The target was SdhE, an FAD assembly factor from Hyphomicrobiales. Its binding site lay mainly along a helical stretch near the C terminus, and the starting design was a 65-residue minibinder with three helices.

Target sequence: MTPDQNSAQPIPDHSQLDARKKQAIFRATHRGIREMDILFGGFIEMQIHLFSDTYMDNLDDLMQAPDWDMYKWITGTMPVPKRYNTPLYKRWVVYQQARTDALSKH

Starting binder sequence: DSLKEEISKMNIPSLKKLLRIAIKYLREALAEKAAGEPEEEDAFTEQELIDMISFIKYLIREKAQ

In silico complex, binder last:
């Protein structure tokens, strides 16, 4: 018996997103550090359909930061620089605190 | 709202951490409003933060029994 009751976390359908958002999903999920693919990529996959153009500008700027620095910021090891403490980043902070990353589960 | 669903799954220590963050963000939003800053697009609104704080407090109480 293999019942599957509420085990899936639905990812919104991305097929109708514009090219900018589709490319951003690819970049966010192919960071080069697995933890960032999960933490950041997961956030982007679940939320990007809601992003305004202003949010997308925040996102493009954020993605220029080094992955290890972003990891340290989102895990609370180092404070985020003011440049990157944008409405998008604050939404990621709240989202990430609401989700235990896969590396923290025992 | 998928965020509420995720928050509902959190344990008490994690909820307390999120509560502190939400209060910090509310404080920042109030200070920006007092300084005459226009509300930024897609930023957490004052009302959203108040609602989130209330929901987190409710969850902490419920999970503590």
């Amino acid at each position: 018996m293999t019942p599957d009751q509420n085990s899936a976390q639905p990812i919104p359908d991305h097929s109708q997103l514009d090219a900018r958002k589709k490319q951003a999903i690819f970049r966010a999920t192919h960071r080069g550090i697995r933890e960032m693919d999960i933490l950041f990529g997961g956030f982007i996959e679940m939320q990007i359909h809601l992003f305004s153009d202003t949010y997308m500008d925040n996102l493009d700027d954020l993605m220029q930061a080094p992955d290890w620095d972003m990891y340290k910021w989102i895990t609370g090891t180092m404070p985020v620089p003011k440049r990157y403490n944008t409405p998008l980043y604050k939404r990621w902070v709240v989202y990430q605190q609401a989700r235990t990353d896969a590396l923290s589960k025992h | 709202d998928s965020l509420k669903e995720e928050i509902s799954k959190m344990n008490i220590p994690s909820l307390k951490k999120l509560l502190r963050i939400a209060i910090k963000y509310l404080r920042e939003a109030l200070a920006e409003k007092a300084a005459g800053e226009p509300e930024e697009e897609d930023a957490f609104t004052e009302q959203e933060l108040i609602d989130m704080i209330s929901f987190i407090k409710y969850l902490i109480r419920e999970k503590a029994q």

At the outset, the binder's L3, L18, Y25, F44 and M52 surrounded target V94, while the loop before its third helix reached target S52, Y55 and P87. Each candidate made one change to the current lead, initially the starting design. All structures and binding effects here are model predictions, and experiments might show otherwise.

Engineered into the starting design, I to L at position 21 was predicted to loosen binding. Isoleucine, in the binder's second helix, had rested against target V93 and Q97, whereas leucine met V94 instead. The two are equally large and nonpolar but branch at different carbons, so shape probably mattered here.

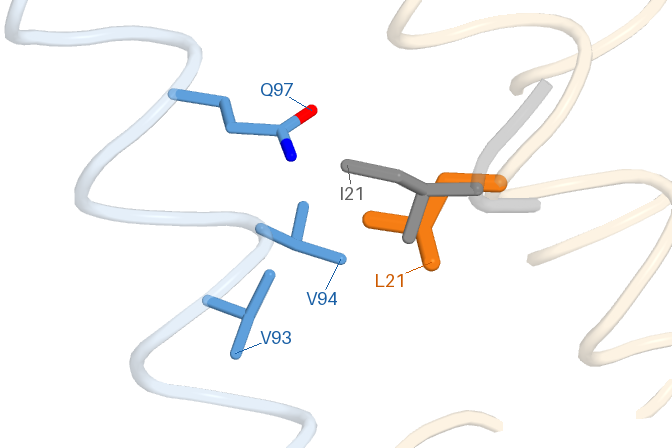
I to L at position 21 near target V93, V94 and Q97, with the old side chain gray, the new one orange and target residues blue. These views use one predicted model apiece and draw its polar contacts as dashes; the text counts only contacts that most of the models share.

Judged against the current lead, the hold of D to K at position 42 was computed to be firmer. This loop aspartate had hydrogen-bonded to the backbone of target S52 and leaned on Y55. Lysine kept only the backbone hydrogen bond to Y55, while the binder's A43 gained contact with target R91. Removing a negative charge from an acidic loop may have let it settle better. This became the current lead.

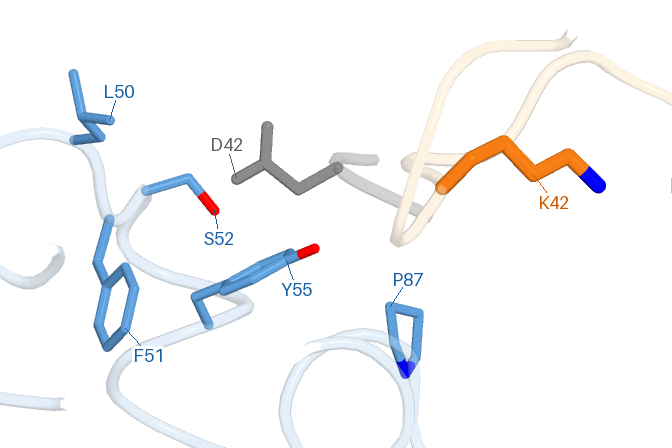
D to K at position 42, with target S52, Y55 and P87.

The candidate with S to T at position 2 was predicted to bind about as well as the current lead. Serine, in the first helix, had no lasting partner. Threonine touched target Q9, but the binder's Y25 lost a hydrogen bond to the backbone of target K90. The lead kept serine.

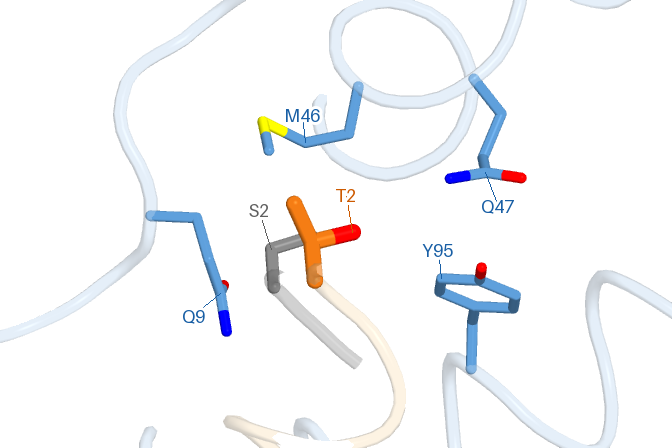
S to T at position 2, with target Q9, Q47 and Y95.

Y to L at position 25 was likely neutral for binding, so tyrosine stayed. From the second helix, it had lain against target K90 and V94 and hydrogen-bonded to the K90 backbone. Leucine retained only the packing against K90, suggesting that the ring and hydroxyl were dispensable.

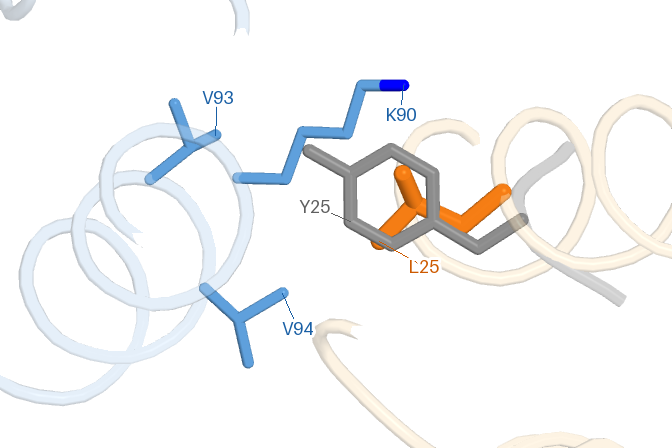
Y to L at position 25, with target K90, V93 and V94.

For N to S at position 11, predicted binding was higher. Asparagine, in the loop after the first helix, had only grazed target D101. Serine hydrogen-bonded to it through both backbone and side chain, its short hydroxyl apparently well placed for the carboxylate. The binder's E6 also formed a salt bridge with target R99, and its S14 a backbone hydrogen bond to target Q97. The change was carried forward.

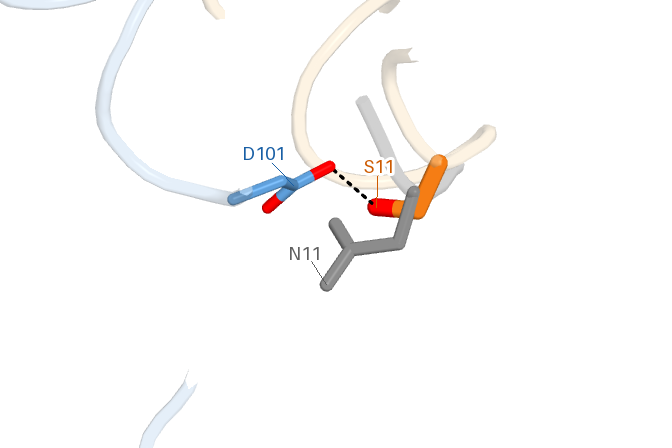
N to S at position 11, with target D101.

In the model, L to N at position 18 performed worse than the current lead. Asparagine kept this second-helix leucine's contacts with target V94 and Q97 and added a hydrogen bond to the V94 backbone. Although new contacts appeared elsewhere, the binder's S11 lost its bonds to target D101. A polar amide was probably a poor replacement for leucine against a valine.

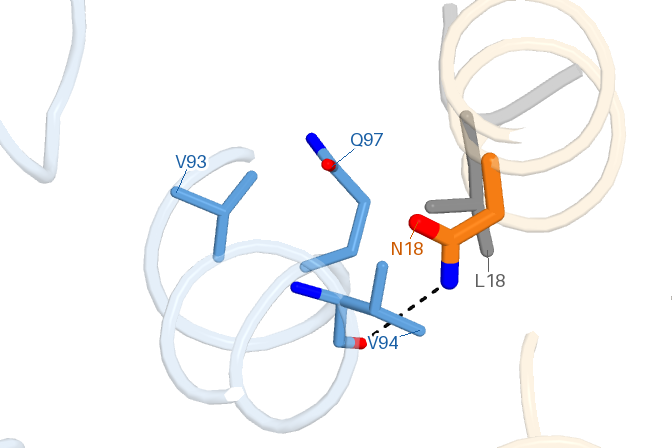
L to N at position 18, with target V93, V94 and Q97.

Introduced into the current lead, A to Y at position 43 was predicted to loosen binding sharply. The loop alanine had nestled against target P87 and K90, its backbone hydrogen-bonded to R91. Tyrosine lay against target Y55 and R91 instead and took over the backbone bond to Y55 from the binder's K42. The ring was probably too large for alanine's niche.

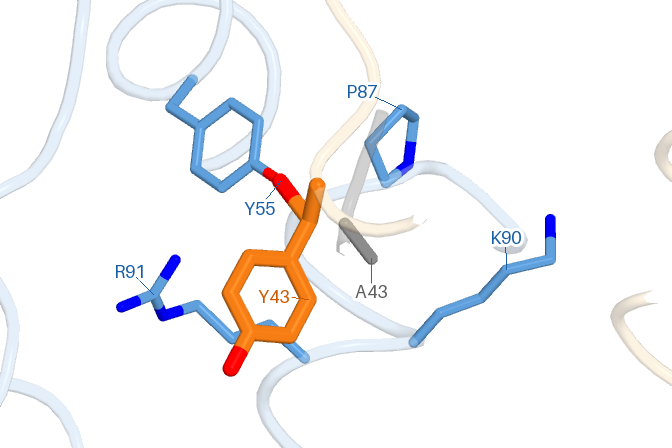
A to Y at position 43, with target Y55, P87, K90 and R91.

With L to I at position 3, the modelled hold was looser than the current lead's. This first-helix side chain moved from target V94 to Y95 and A98, and the binder's E6 and S14 lost their links to target R99 and Q97. Branching nearer the backbone may have nudged the helix out of place.

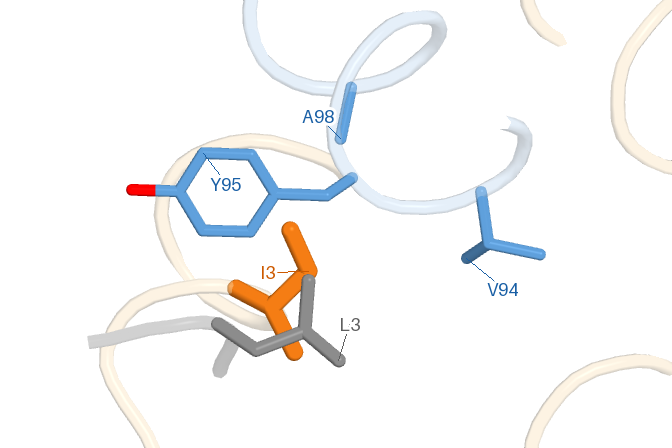
L to I at position 3, with target V94, Y95 and A98.

The candidate with L to K at position 18, set against the current lead, was predicted to be a far weaker binder. Leucine had covered target V94 and Q97, but with lysine no reliable bound arrangement emerged. Its contacts were therefore unknown, though burying a charge against valine would plausibly be costly.

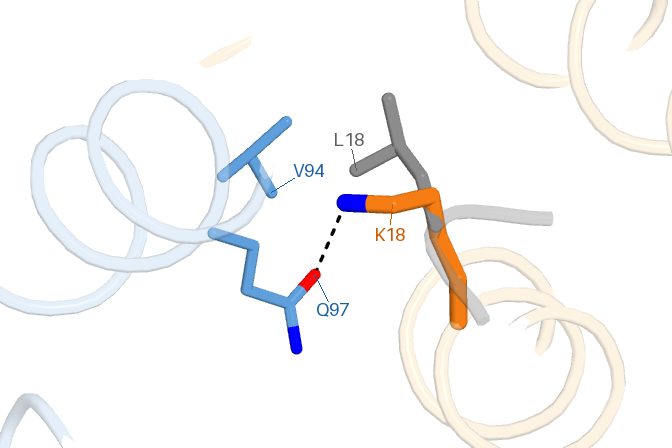
L to K at position 18, with target V94 and Q97.

E to D at position 28 was expected to be neutral for binding and was not kept. The second-helix glutamate had formed a salt bridge with target K90, which the shorter aspartate did not sustain. The binder's E6 also lost its bridge to target R99, suggesting that neither pairing contributed much.

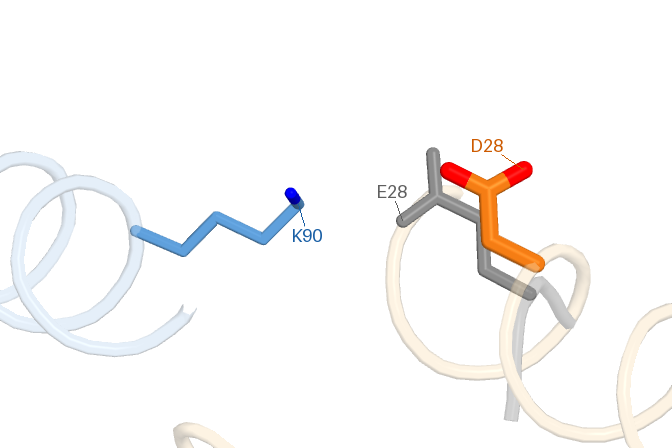
E to D at position 28, with target K90.

For I to K at position 21, computed binding was much lower. Lysine kept isoleucine's contact with target V93 but not with Q97, which also lost the binder's S14 and K17. A flexible, charged chain probably could not replace a compact nonpolar one here.

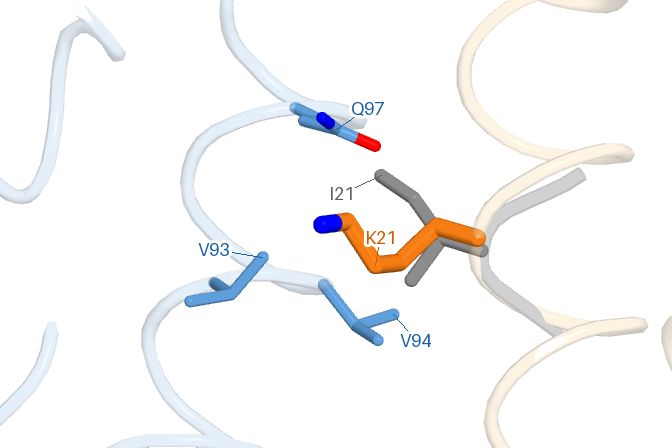
I to K at position 21, with target V93, V94 and Q97.

Against the target, M to A at position 10 was predicted to perform better than the current lead. The loop methionine had pressed against target Q97 and A98, while alanine merely brushed A98 and D101. The binder's S2, E5 and E6 gained contacts with target Q47, Q9 and Y95, respectively, although the bridge from E6 to target R99 disappeared. Less bulk may have let the first helix seat better. This became the current lead.

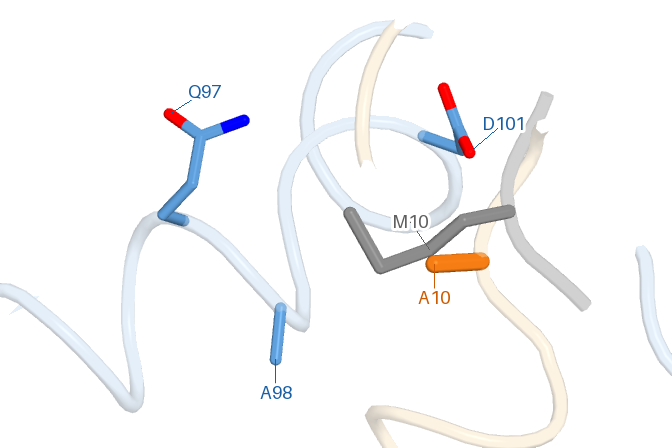
M to A at position 10, with target Q97, A98 and D101.

Built into the current lead, K to R at position 4 preserved predicted binding and was not adopted. Neither side chain engaged the target from this first-helix position, and the charge stayed positive.

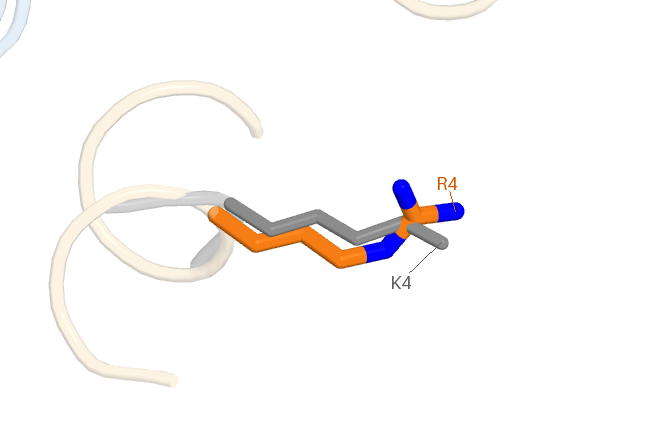
K to R at position 4, with no target residue close enough to draw.

With F to M at position 55, the computed hold was neither firmer nor looser. Neither third-helix residue made lasting contact with the target. A salt bridge between the binder's E28 and target K90 reappeared without evident benefit, and phenylalanine stayed.

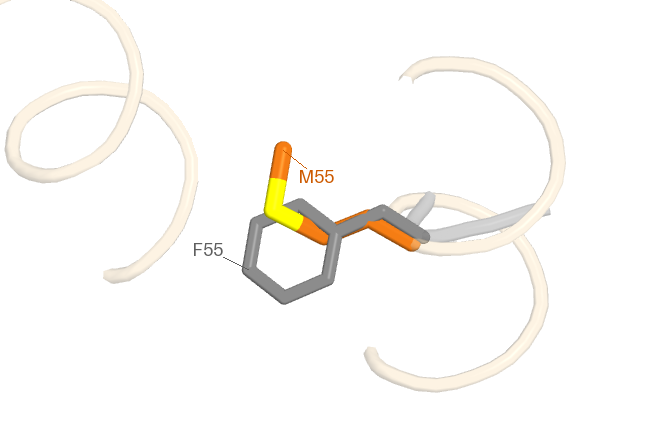
F to M at position 55, with no target residue close enough to draw.

The candidate with A to W at position 10 was predicted to be a much weaker binder than the current lead. Where alanine had made only light contact, tryptophan pressed against target Q97, A98 and D101. The binder shifted, its S2 losing target Q9 and Q47 and its L3 losing target Y95. Together with the methionine result, this suggested little room for bulk.

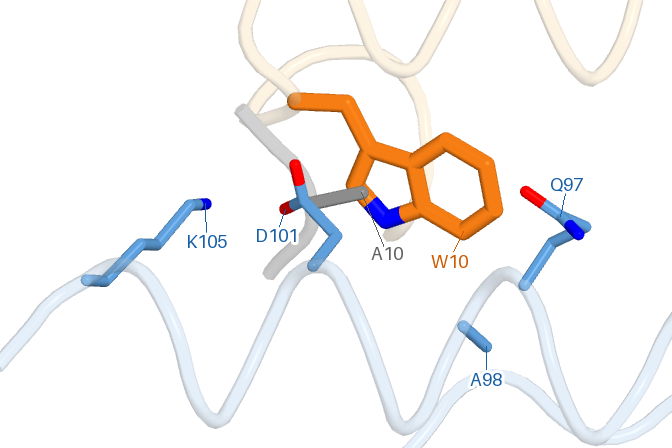
A to W at position 10, with target Q97, A98, D101 and K105.

S to A at position 54 was likely neutral for binding, and serine remained. Alanine generally suits helices, but this third-helix position engaged the target with neither residue.

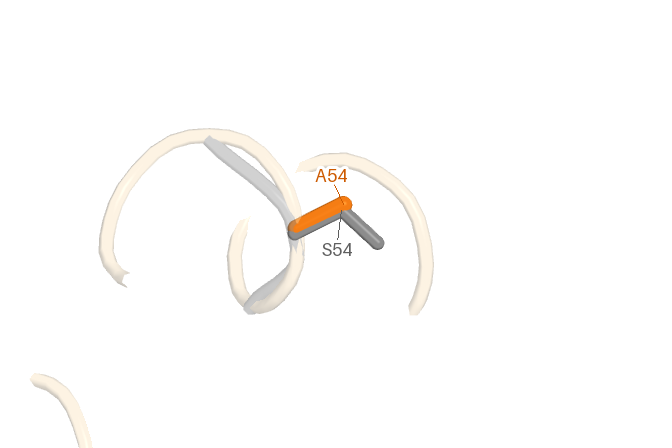
S to A at position 54, with no target residue close enough to draw.

For I to T at position 23, modelled binding was steady, and the lead stood. Neither residue reached the target from this part of the second helix, although the binder's S14 lost its backbone bond to target Q97.

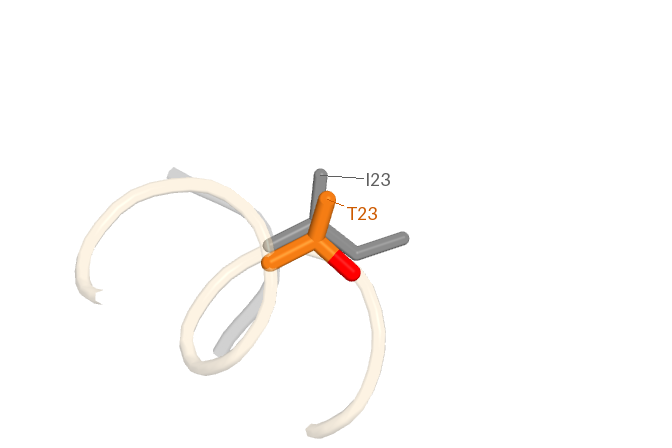
I to T at position 23, with no target residue close enough to draw.

In the prediction, E to K at position 40 performed on a par with the current lead and was not kept. Neither loop residue had a consistent target partner, so reversing a charge in this loop was evidently not enough in itself.

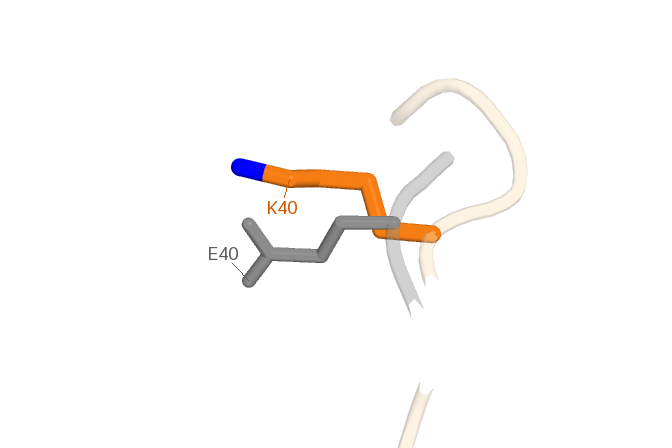
E to K at position 40, with no target residue close enough to draw.

Engineered into the current lead, I to W at position 21 was predicted to loosen binding. Tryptophan kept target V93 but lost Q97, as did the binder's S14. Every replacement for this isoleucine had given up Q97, suggesting that fit counted for more than nonpolar bulk.

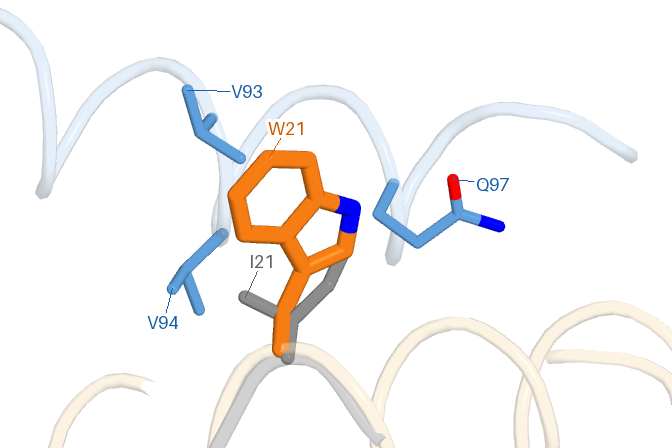
I to W at position 21, with target V93, V94 and Q97.

The best design combined D to K at position 42, N to S at position 11 and M to A at position 10. It was predicted to bind far better than the start, with a confidently modelled interface.

Final binder sequence: DSLKEEISKASIPSLKKLLRIAIKYLREALAEKAAGEPEEEKAFTEQELIDMISFIKYLIREKAQ

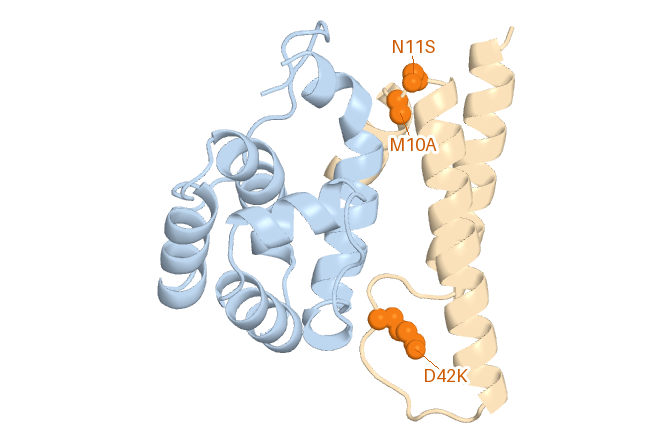
The final complex, with the target pale blue, the binder pale orange and the side chains that differ from the start as orange spheres.

The predictions favored a closely fitted nonpolar core over target V93, V94, Y95, Q97 and A98, with leucine at binder positions 3 and 18 and isoleucine at 21. The binder's F44 and M52 also covered target V94 but were never varied, while position 25 accepted tyrosine or leucine. Around that core, they favored alanine at binder position 10, serine at 11 to hydrogen-bond with target D101, lysine over aspartate at 42, and alanine at 43 beside target P87 and K90. They argued against polar or charged side chains at 18, charge or altered shape at 21, isoleucine at 3, and large rings at 10 or 43.